# Designing a minibinder for a SigE family sigma factor

One glutamine on the target meets both helices of the starting binder, touching a phenylalanine on the first and hydrogen-bonding with the second. It lies on a helical surface of a SigE family RNA polymerase sigma factor from Fodinibacter luteus, and the sequence used may be just one domain.

Target: MRAREEERYVRFVAERHAGLYRTAFLLTGNHHTAQDAVQSTLVKVYTSWKRVRRADRPVAYVHRMLANEVASMYRRRSAGEVPTERPQDLPGARRHAGPEERLVQAPALWCALQDLSERQRAVVVLRYYADLSEAEIADTLGIAPGTVKAHAHAALAALGATLRATDPFAQTRVEEAT

Starting binder, 68 residues: MLEKLKKIYKKSVYYFARQLIKILKMKKSADPKEAKKLQKFYEGLNKFFSIFSRIFFELIYKLEEKEK

Predicted complex (target, then binder):
């Protein structure tokens, strides 16, 4: 790769790393896993830089590569375990399957995302934070496009209800109506 | 302050990306022993930047929530 192309790659990474890290963290709930996925993705972006540059939507293309990397990481982790043993699917399982130290100052959105199923969370994150099309999400997750649309709709409704219930201003408005 | 924090973050990512390129270029021509040392550097870079990225991510999010 030429020096000019390397500078273009470095500038792309500097501009997009924060968004990629955000997407990866929202998908995984783990800061170390998120950075690991981002670094692995950026290696692939480097080796495929011509293809990435020529893409109609280079940023979305890289986010799709990131989503594939995250999915691959989960397949490796679950190779020796039954996928249906997810904490949210078992009796007595706690809802916060991800890091519980979520940070007491974590935004309400982060907490609301933890209440979604993994499929619903992945669909919402890829659609609205990674800007993938429904078709791209369907292909990435291995599900039907209609299922993507249904998951997105249900997840947004649930997030809206959860965020409104925890919004300090919503509580203030209700009390003010007296 | 938020814009200043974002600028510092972007500069740090510039350094990260340059180191990543350096490692990848050296690995292409490295013998197995040298490649093993470069893999350790790759993993160290990832570990260091994992901590860095977490701190900046949390600070930026906190400030963006406050700014609404």
């Amino acid at each position: 790769m030429r020096a000019r192309e390397e500078e273009r790659y470095v500038r792309f990474v500097a501009e997009r790393h924060a968004g990629l890290y955000r997407t990866a963290f929202l998908l995984t709930g783990n800061h170390h896993t998120a950075q690991d996925a981002v670094q692995s993705t950026l290696v692939k972006v480097y080796t495929s830089w011509k293809r990435v540059r020529r893409a109609d939507r280079p940023v979305a293309y890289v986010h799709r590569m990131l989503a594939n990397e995250v999915a691959s990481m989960y397949r490796r982790r679950s190779a020796g375990e039954v996928p249906t043993e997810r904490p949210q699917d078992l009796p007595g399982a706690r809802r916060h399957a991800g890091p519980e130290e979520r940070l007491v100052q974590a935004p309400a959105l982060w907490c609301a995302l933890q209440d979604l199923s993994e499929r619903q969370r992945a669909v919402v994150v890829l659609r609205y934070y990674a800007d993938l099309s429904e078709a791209e999400i369907a292909d990435t997750l291995g599900i039907a496009p209609g299922t993507v649309k249904a998951h997105a709709h249900a997840a947004l409704a649930a997030l809206g209800a959860t965020l409104r219930a925890t919004d300090p201003f919503a509580q203030t408005r209700v009390e003010e109506a007296t | 302050m938020l814009e200043k924090l974002k600028k510092i973050y972007k500069k740090s990512v510039y350094y990260f990306a340059r180191q990543l390129i350096k490692i990848l270029k050296m690995k292409k021509s490295a013998d197995p022993k040298e490649a093993k040392k470069l893999q350790k550097f790759y993993e160290g870079l990832n570990k260091f930047f994992s901590i860095f990225s977490r701190i900046f991510f949390e600070l930026i999010y906190k400030l963006e929530e406050k700014e609404k």

Structures and outcomes alike are computed: a model's score, not an experiment, judges each variant. Every mutation is in the binder, and every variant is compared with the best so far, called the working design.

## 1. Positions 45 and 61

On binder helix 2, L45 grazes the glutamine, target Q39, while Y61 hydrogen-bonds to target R22. What do L45->Q and Y61->M do?

Prediction: The pair is expected to reduce affinity sharply. Q45 finds no lasting partner, and M61 trades target R22 for P107. Methionine is a poor hydrogen-bond partner, which may contribute, but binder L20 and Y42 also lose target V43.

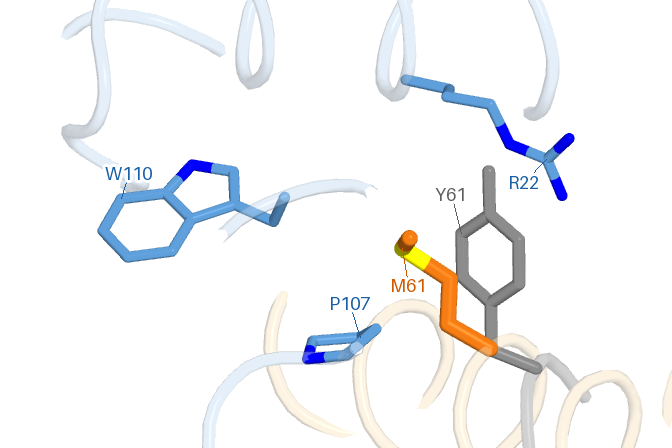
Y61->M with target R22, P107 and W110; close-ups show the old side chain in gray, the new in orange and target residues in blue. Only one of the repeated predictions is pictured each time, with dashes for its possible hydrogen bonds; the text counts only contacts that most of the models share.

## 2. Positions 21, 58 and 61

Binder I21, on helix 1, rests against target E6, Y9 and Y46. E58 skims target H31 and L103, and Y61 holds target R22. How do I21->R, E58->N and Y61->M fare?

Prediction: They are far inferior by the score, and the binder cannot be placed reliably. Arginine may fit badly beside the two target tyrosines, though it is only one of three suspects.

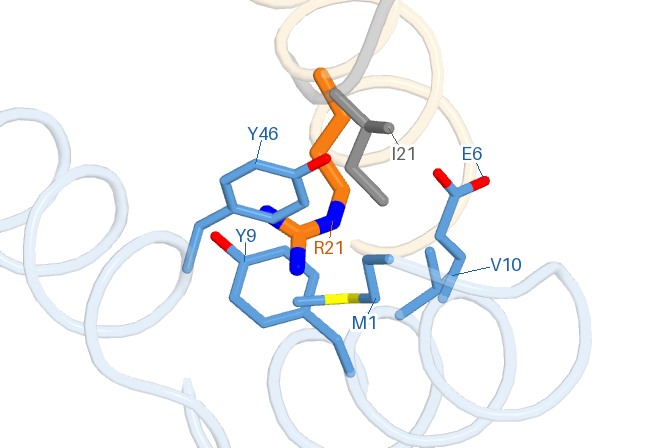
I21->R, laid onto the earlier pose, with target E6, Y9, V10 and Y46.

## 3. Positions 9 and 25

Binder Y9 hydrogen-bonds to target H17 and touches A18, while K25 forms a salt bridge with target E6. What follows from Y9->W and K25->M?

Prediction: The complex is predicted to be strongly destabilized, with no dependable pose. Removing a hydroxyl and a charge plausibly costs polar anchors at both ends of helix 1's contact strip.

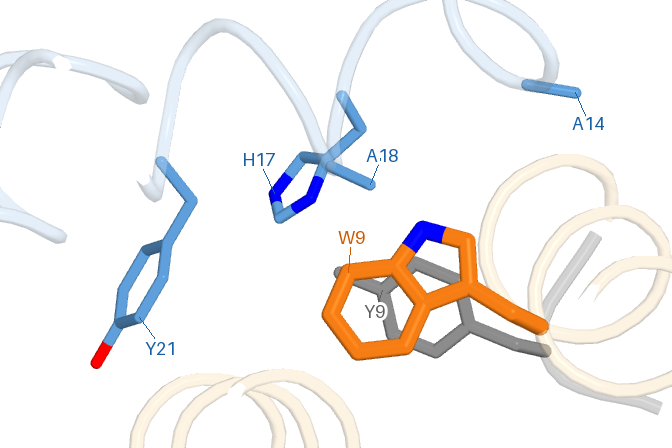
Y9->W with target A14, H17, A18 and Y21.

## 4. Positions 9, 49 and 50

Binder Y9 and F49 both meet target H17, and S50 lies against target Q35. What about Y9->H, F49->L and S50->I?

Prediction: A large drop in affinity is expected. The binding arrangement is uncertain, so contacts cannot explain it, but branched isoleucine may crowd the place serine occupies.

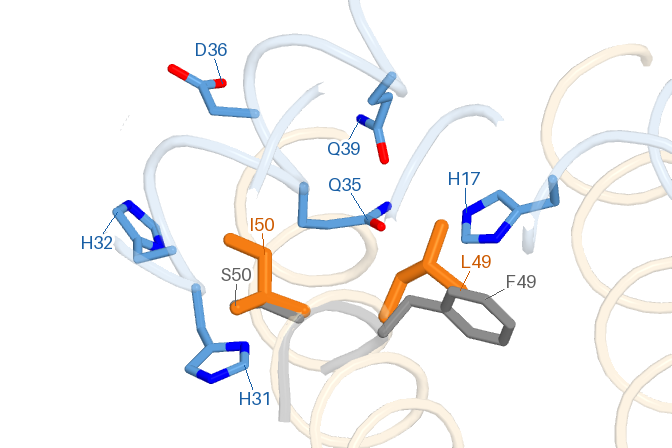
S50->I and F49->L, laid onto the earlier pose, with target H17, H32 and Q35.

## 5. Positions 49 and 50

With binder F49 against target H17 and S50 against Q35, how do the polar replacements F49->N and S50->H compare?

Prediction: The variant is much inferior by the score and has no trustworthy placement. Lost hydrophobic surface at 49 or added bulk at 50 could be responsible.

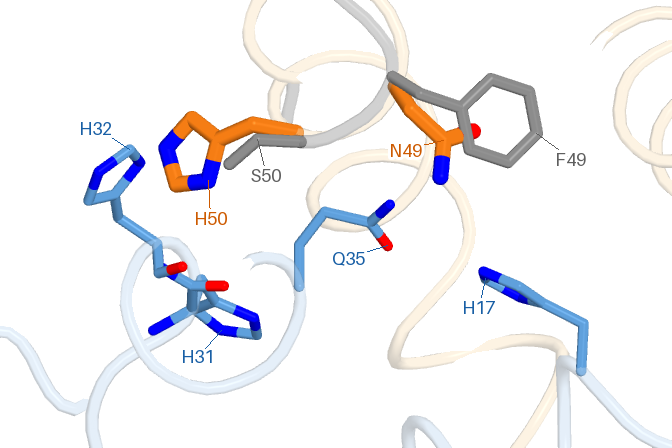
S50->H and F49->N, laid onto the earlier pose, with target H17, H32 and Q35.

## 6. Positions 9, 20 and 54

Binder Y9 bonds to target H17, L20 contacts target L42 and V43, and R54 leans on target H31. What happens with Y9->P, L20->F and R54->Y?

Prediction: They are predicted to destabilize the complex severely, leaving its geometry unresolved. Proline lacks the backbone hydrogen a helix needs, making it a likely contributor.

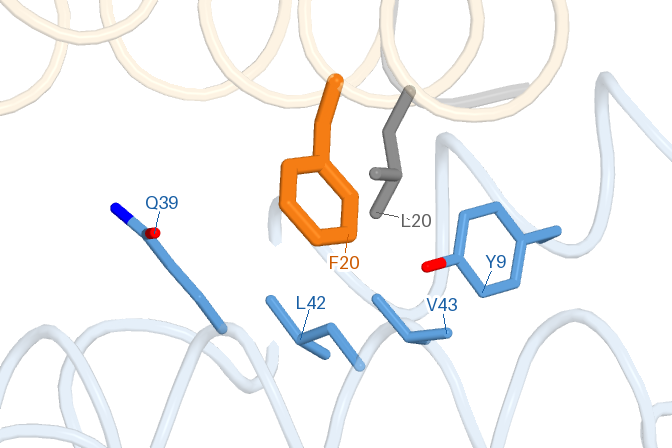
L20->F with target Y9, Q39, L42 and V43.

## 7. Positions 18 and 58

Binder R18 pairs with target E7 and touches V10, while E58 brushes target H31 and L103. What is the effect of R18->F and E58->D?

Prediction: Affinity is expected to fall steeply. F18 keeps target V10, and D58 still brushes H31. The lost salt bridge to target E7 is the likeliest cause.

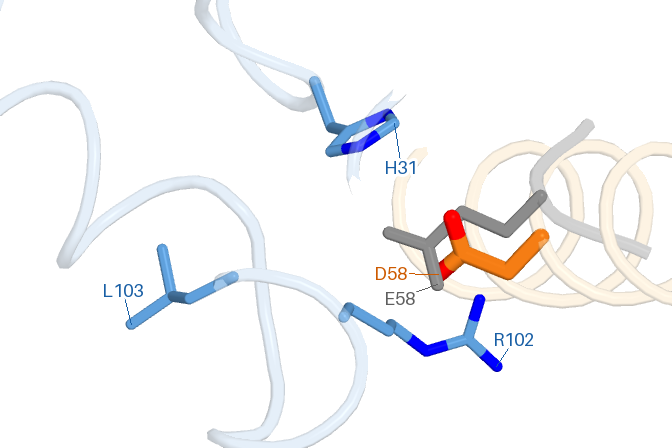
E58->D with target H31, R102 and L103.

## 8. Positions 46 and 61

Binder N46 hydrogen-bonds to target D36 and, through a backbone contact, Q39. Y61 hydrogen-bonds to target R22. How do N46->K and Y61->D perform?

Prediction: They are expected to enhance affinity, and this becomes the working design. K46 forms a salt bridge with target D36, and D61 forms one with target R22. Complementary charges probably help, though their shares cannot be separated. Binder R54 also gains a bridge to target E101.

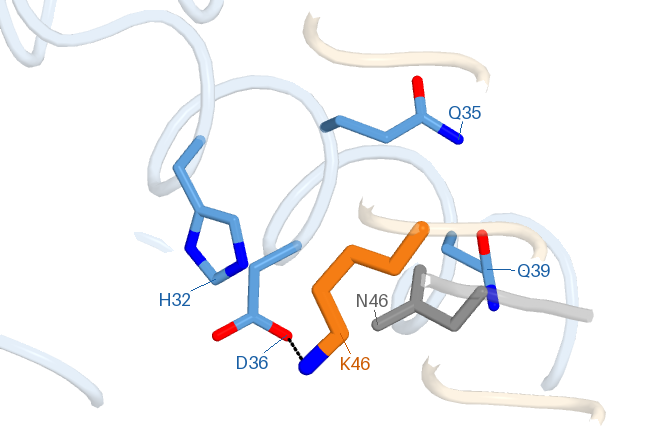
N46->K with target H32, Q35, D36 and Q39.

## 9. Positions 16, 42 and 54

Binder F16 contacts target V13, H17, Q39 and L42. Y42 meets target Q39 and V43, and R54 meets H31 and E101. What do F16->Y, Y42->L and R54->L bring?

Prediction: The score ranks them far below the working design. Y16 hydrogen-bonds to target Q39, but L54 loses the salt bridge and binder L42 makes no sustained contact. Leucine may be too short to replace that tyrosine.

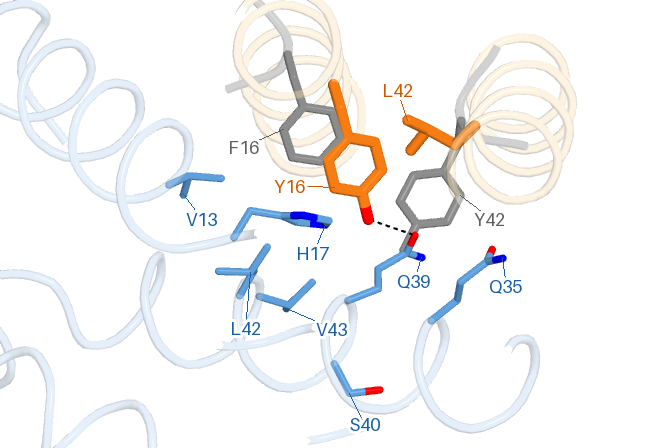
F16->Y and Y42->L with target V13, H17, Q39 and V43.

## 10. Positions 42 and 46

Binder Y42 covers target Q39 and V43, while K46 pairs with target D36. Where do Y42->M and the reversion K46->N lead?

Prediction: They are predicted to destabilize the complex. M42 only grazes its neighbors, and N46 exchanges the salt bridge for hydrogen bonds to target Q35 and D36. Both looser packing and lost charge may count.

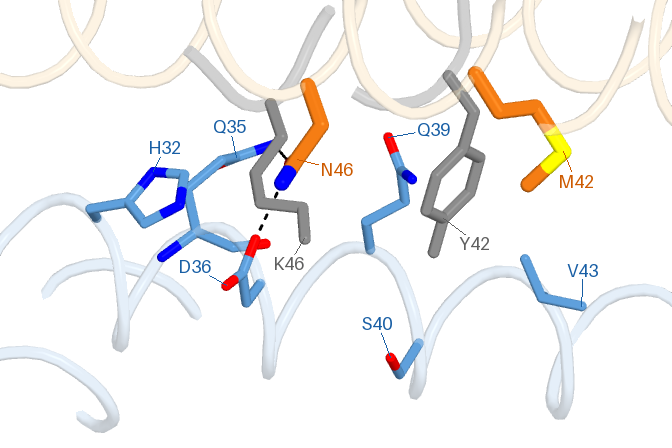
K46->N and Y42->M with target Q35, D36, Q39 and V43.

## 11. Positions 16 and 17

Binder F16 reaches target V13, H17, Q39 and L42, and A17 nestles against target V10 and V13. How do F16->I and A17->E do?

Prediction: Much lower affinity is expected, and no reliable pose emerges. Glutamate probably suits the space beside two valines poorly, although losing the aromatic ring may also matter.

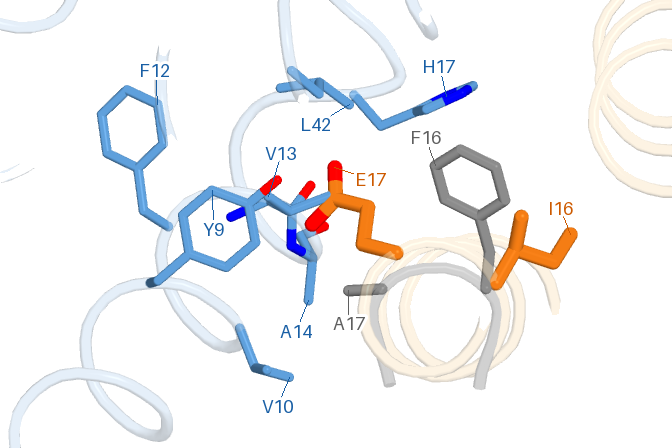
F16->I and A17->E, laid onto the earlier pose, with target V10, V13, H17 and L42.

## 12. Positions 14, 53 and 54

Binder Y14 hydrogen-bonds to target E7 and touches V10 and A14. S53 meets target Y21, and R54 meets H31 and E101. What comes of Y14->E, S53->A and R54->L?

Prediction: The trio is greatly inferior by the score. Most packing survives, but the polar links to target E7 and E101 vanish. E14 may also be repelled by this acidic part of the target.

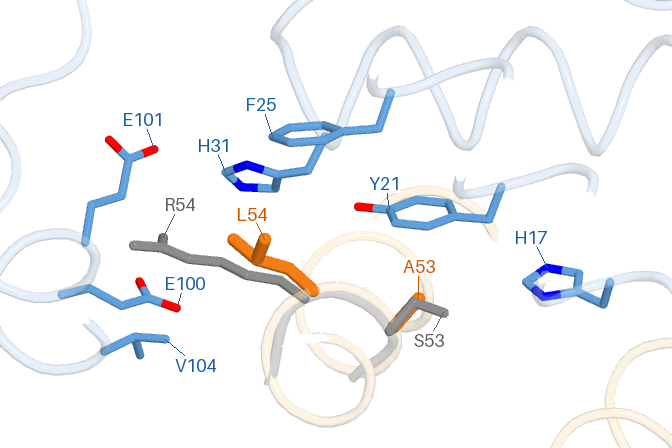
R54->L and S53->A with target Y21, H31 and E101.

## 13. Positions 16, 49 and 57

Binder F16 contacts target V13, H17, Q39 and L42. F49 now lies against target Q35, and F57 against A18, Y21 and R22. What results from F16->Y, F49->M and F57->M?

Prediction: They are predicted to stabilize the complex, and all three carry forward. Y16 hydrogen-bonds to target Q35 and Q39, M49 keeps Q35, and M57 fits against Y21, R22 and F25. The hydroxyl and flexible methionines may suit this mixed surface. Since variant 9 also carries Y16, its partners evidently matter. The bridge from binder R54 to target E101 disappears, so it seems dispensable.

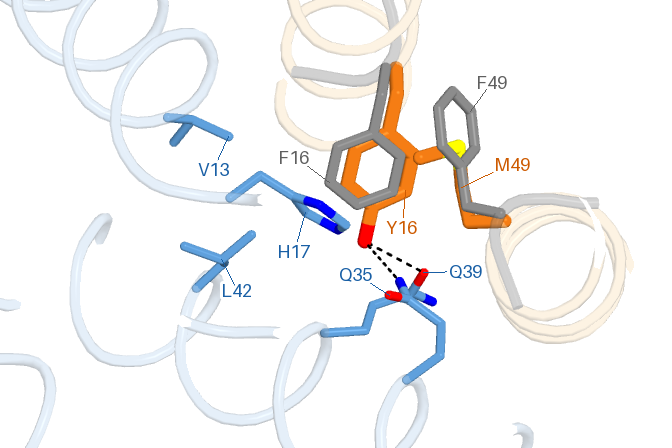
F16->Y and F49->M with target H17, Q35 and Q39.

## 14. Positions 13 and 50

Binder V13 contacts target V13, A14 and H17, while S50 hydrogen-bonds to target H32 and touches Q35. What do V13->A and S50->G change?

Prediction: The pair is superior by the score and joins the working design. A13 touches only target A14, and G50 makes little contact, but binder Y9 and Y16 gain packing against target H17. Smaller side chains may let these rings settle closer.

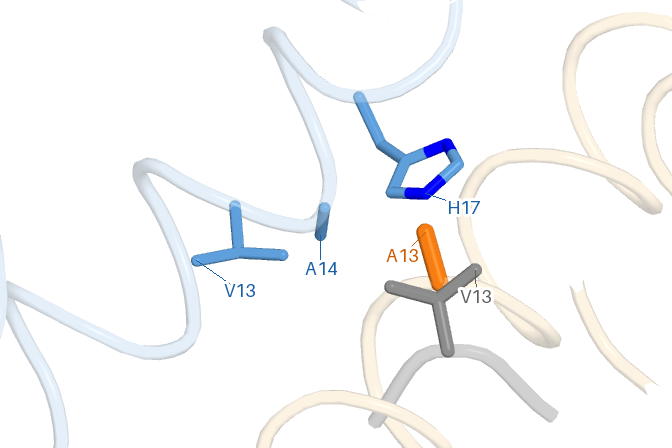
V13->A with target V13, A14 and H17.

## 15. Positions 24, 53 and 54

Binder L24 sits against target V43 and Y46, S53 against Y21, and R54 against H31. How do L24->I, S53->E and R54->E compare?

Prediction: They are expected to reduce affinity. I24 keeps its contacts, E53 hydrogen-bonds to target H17 and Q35, and E54 to H31. However, E54 approaches the like-charged target E100, and binder Y16 loses its bond to Q35. These costs may outweigh the new bonds.

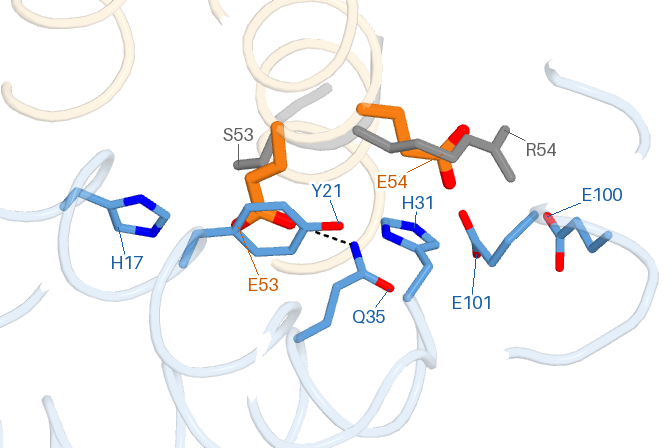
S53->E and R54->E with target H17, H31, Q35 and E100.

## 16. Positions 9, 45 and 68

Binder Y9 engages target H17 and A18, L45 skims target Q39, and terminal K68 has no regular partner. What about Y9->E, L45->F and K68->E?

Prediction: Marked destabilization is predicted. Contacts at 45 and 68 are unchanged, whereas E9 keeps only target A18. Losing the ring and hydroxyl at target H17 is the most plausible explanation.

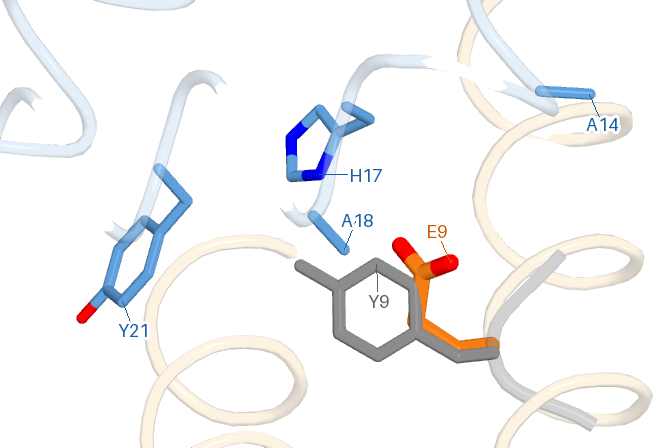
Y9->E with target A14, H17, A18 and Y21.

## 17. Positions 13 and 14

Binder A13 touches target A14, and Y14 hydrogen-bonds to target E7. What follows from A13->V and Y14->F?

Prediction: The variant is inferior by the score. Binder V13 regains target V13 and H17, but binder Y9 loses its packing against H17. F14 touches target V10, R11 and A14 without bonding to E7. Crowding, the missing hydroxyl or both may be responsible.

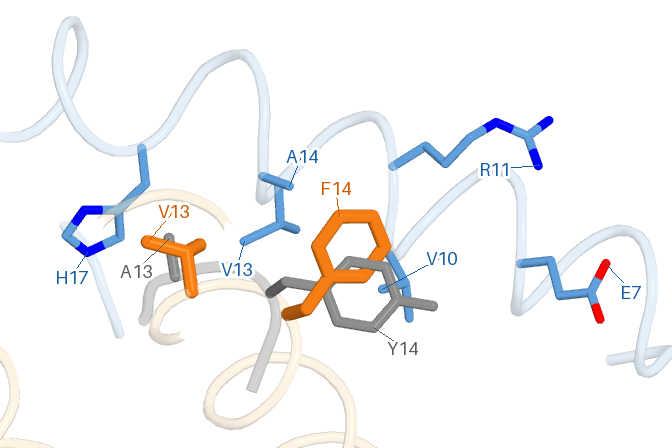
Y14->F and A13->V with target E7, V10, A14 and H17.

## What this target wants

Variant 14 is the best overall, far superior to the start by the score and with a confidently predicted interface. It carries V13->A, F16->Y, N46->K, F49->M, S50->G, F57->M and Y61->D.

Final binder: MLEKLKKIYKKSAYYYARQLIKILKMKKSADPKEAKKLQKFYEGLKKFMGIFSRIFMELIDKLEEKEK

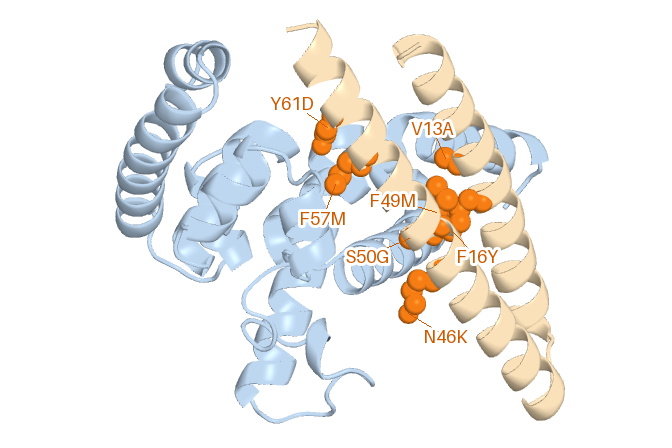
The final complex, with the target pale blue, the binder pale orange and side chains that differ from the start as orange spheres.

Because mutations always come in groups, preferences at single positions remain inferences. On binder helix 1, the predictions favor tyrosines at 9, 14 and 16, bonding to target H17, E7 and the Q35/Q39 pair respectively. They favor alanines at 13 and 17, hydrophobic residues at 20, 21 and 24, and positive charges at 10, 18 and 25 facing target E15, E7 and E6.

On helix 2, they favor Y42 over target Q39 and V43, K46 opposite target D36, and D61 opposite target R22. Methionines suit 49 and 57, with little bulk at 50.

The predictions disfavor removing the tyrosines at 9, 14 or 42, enlarging 13 or 50, putting charge at 17 or 21, and placing an acid at 54 near target E100.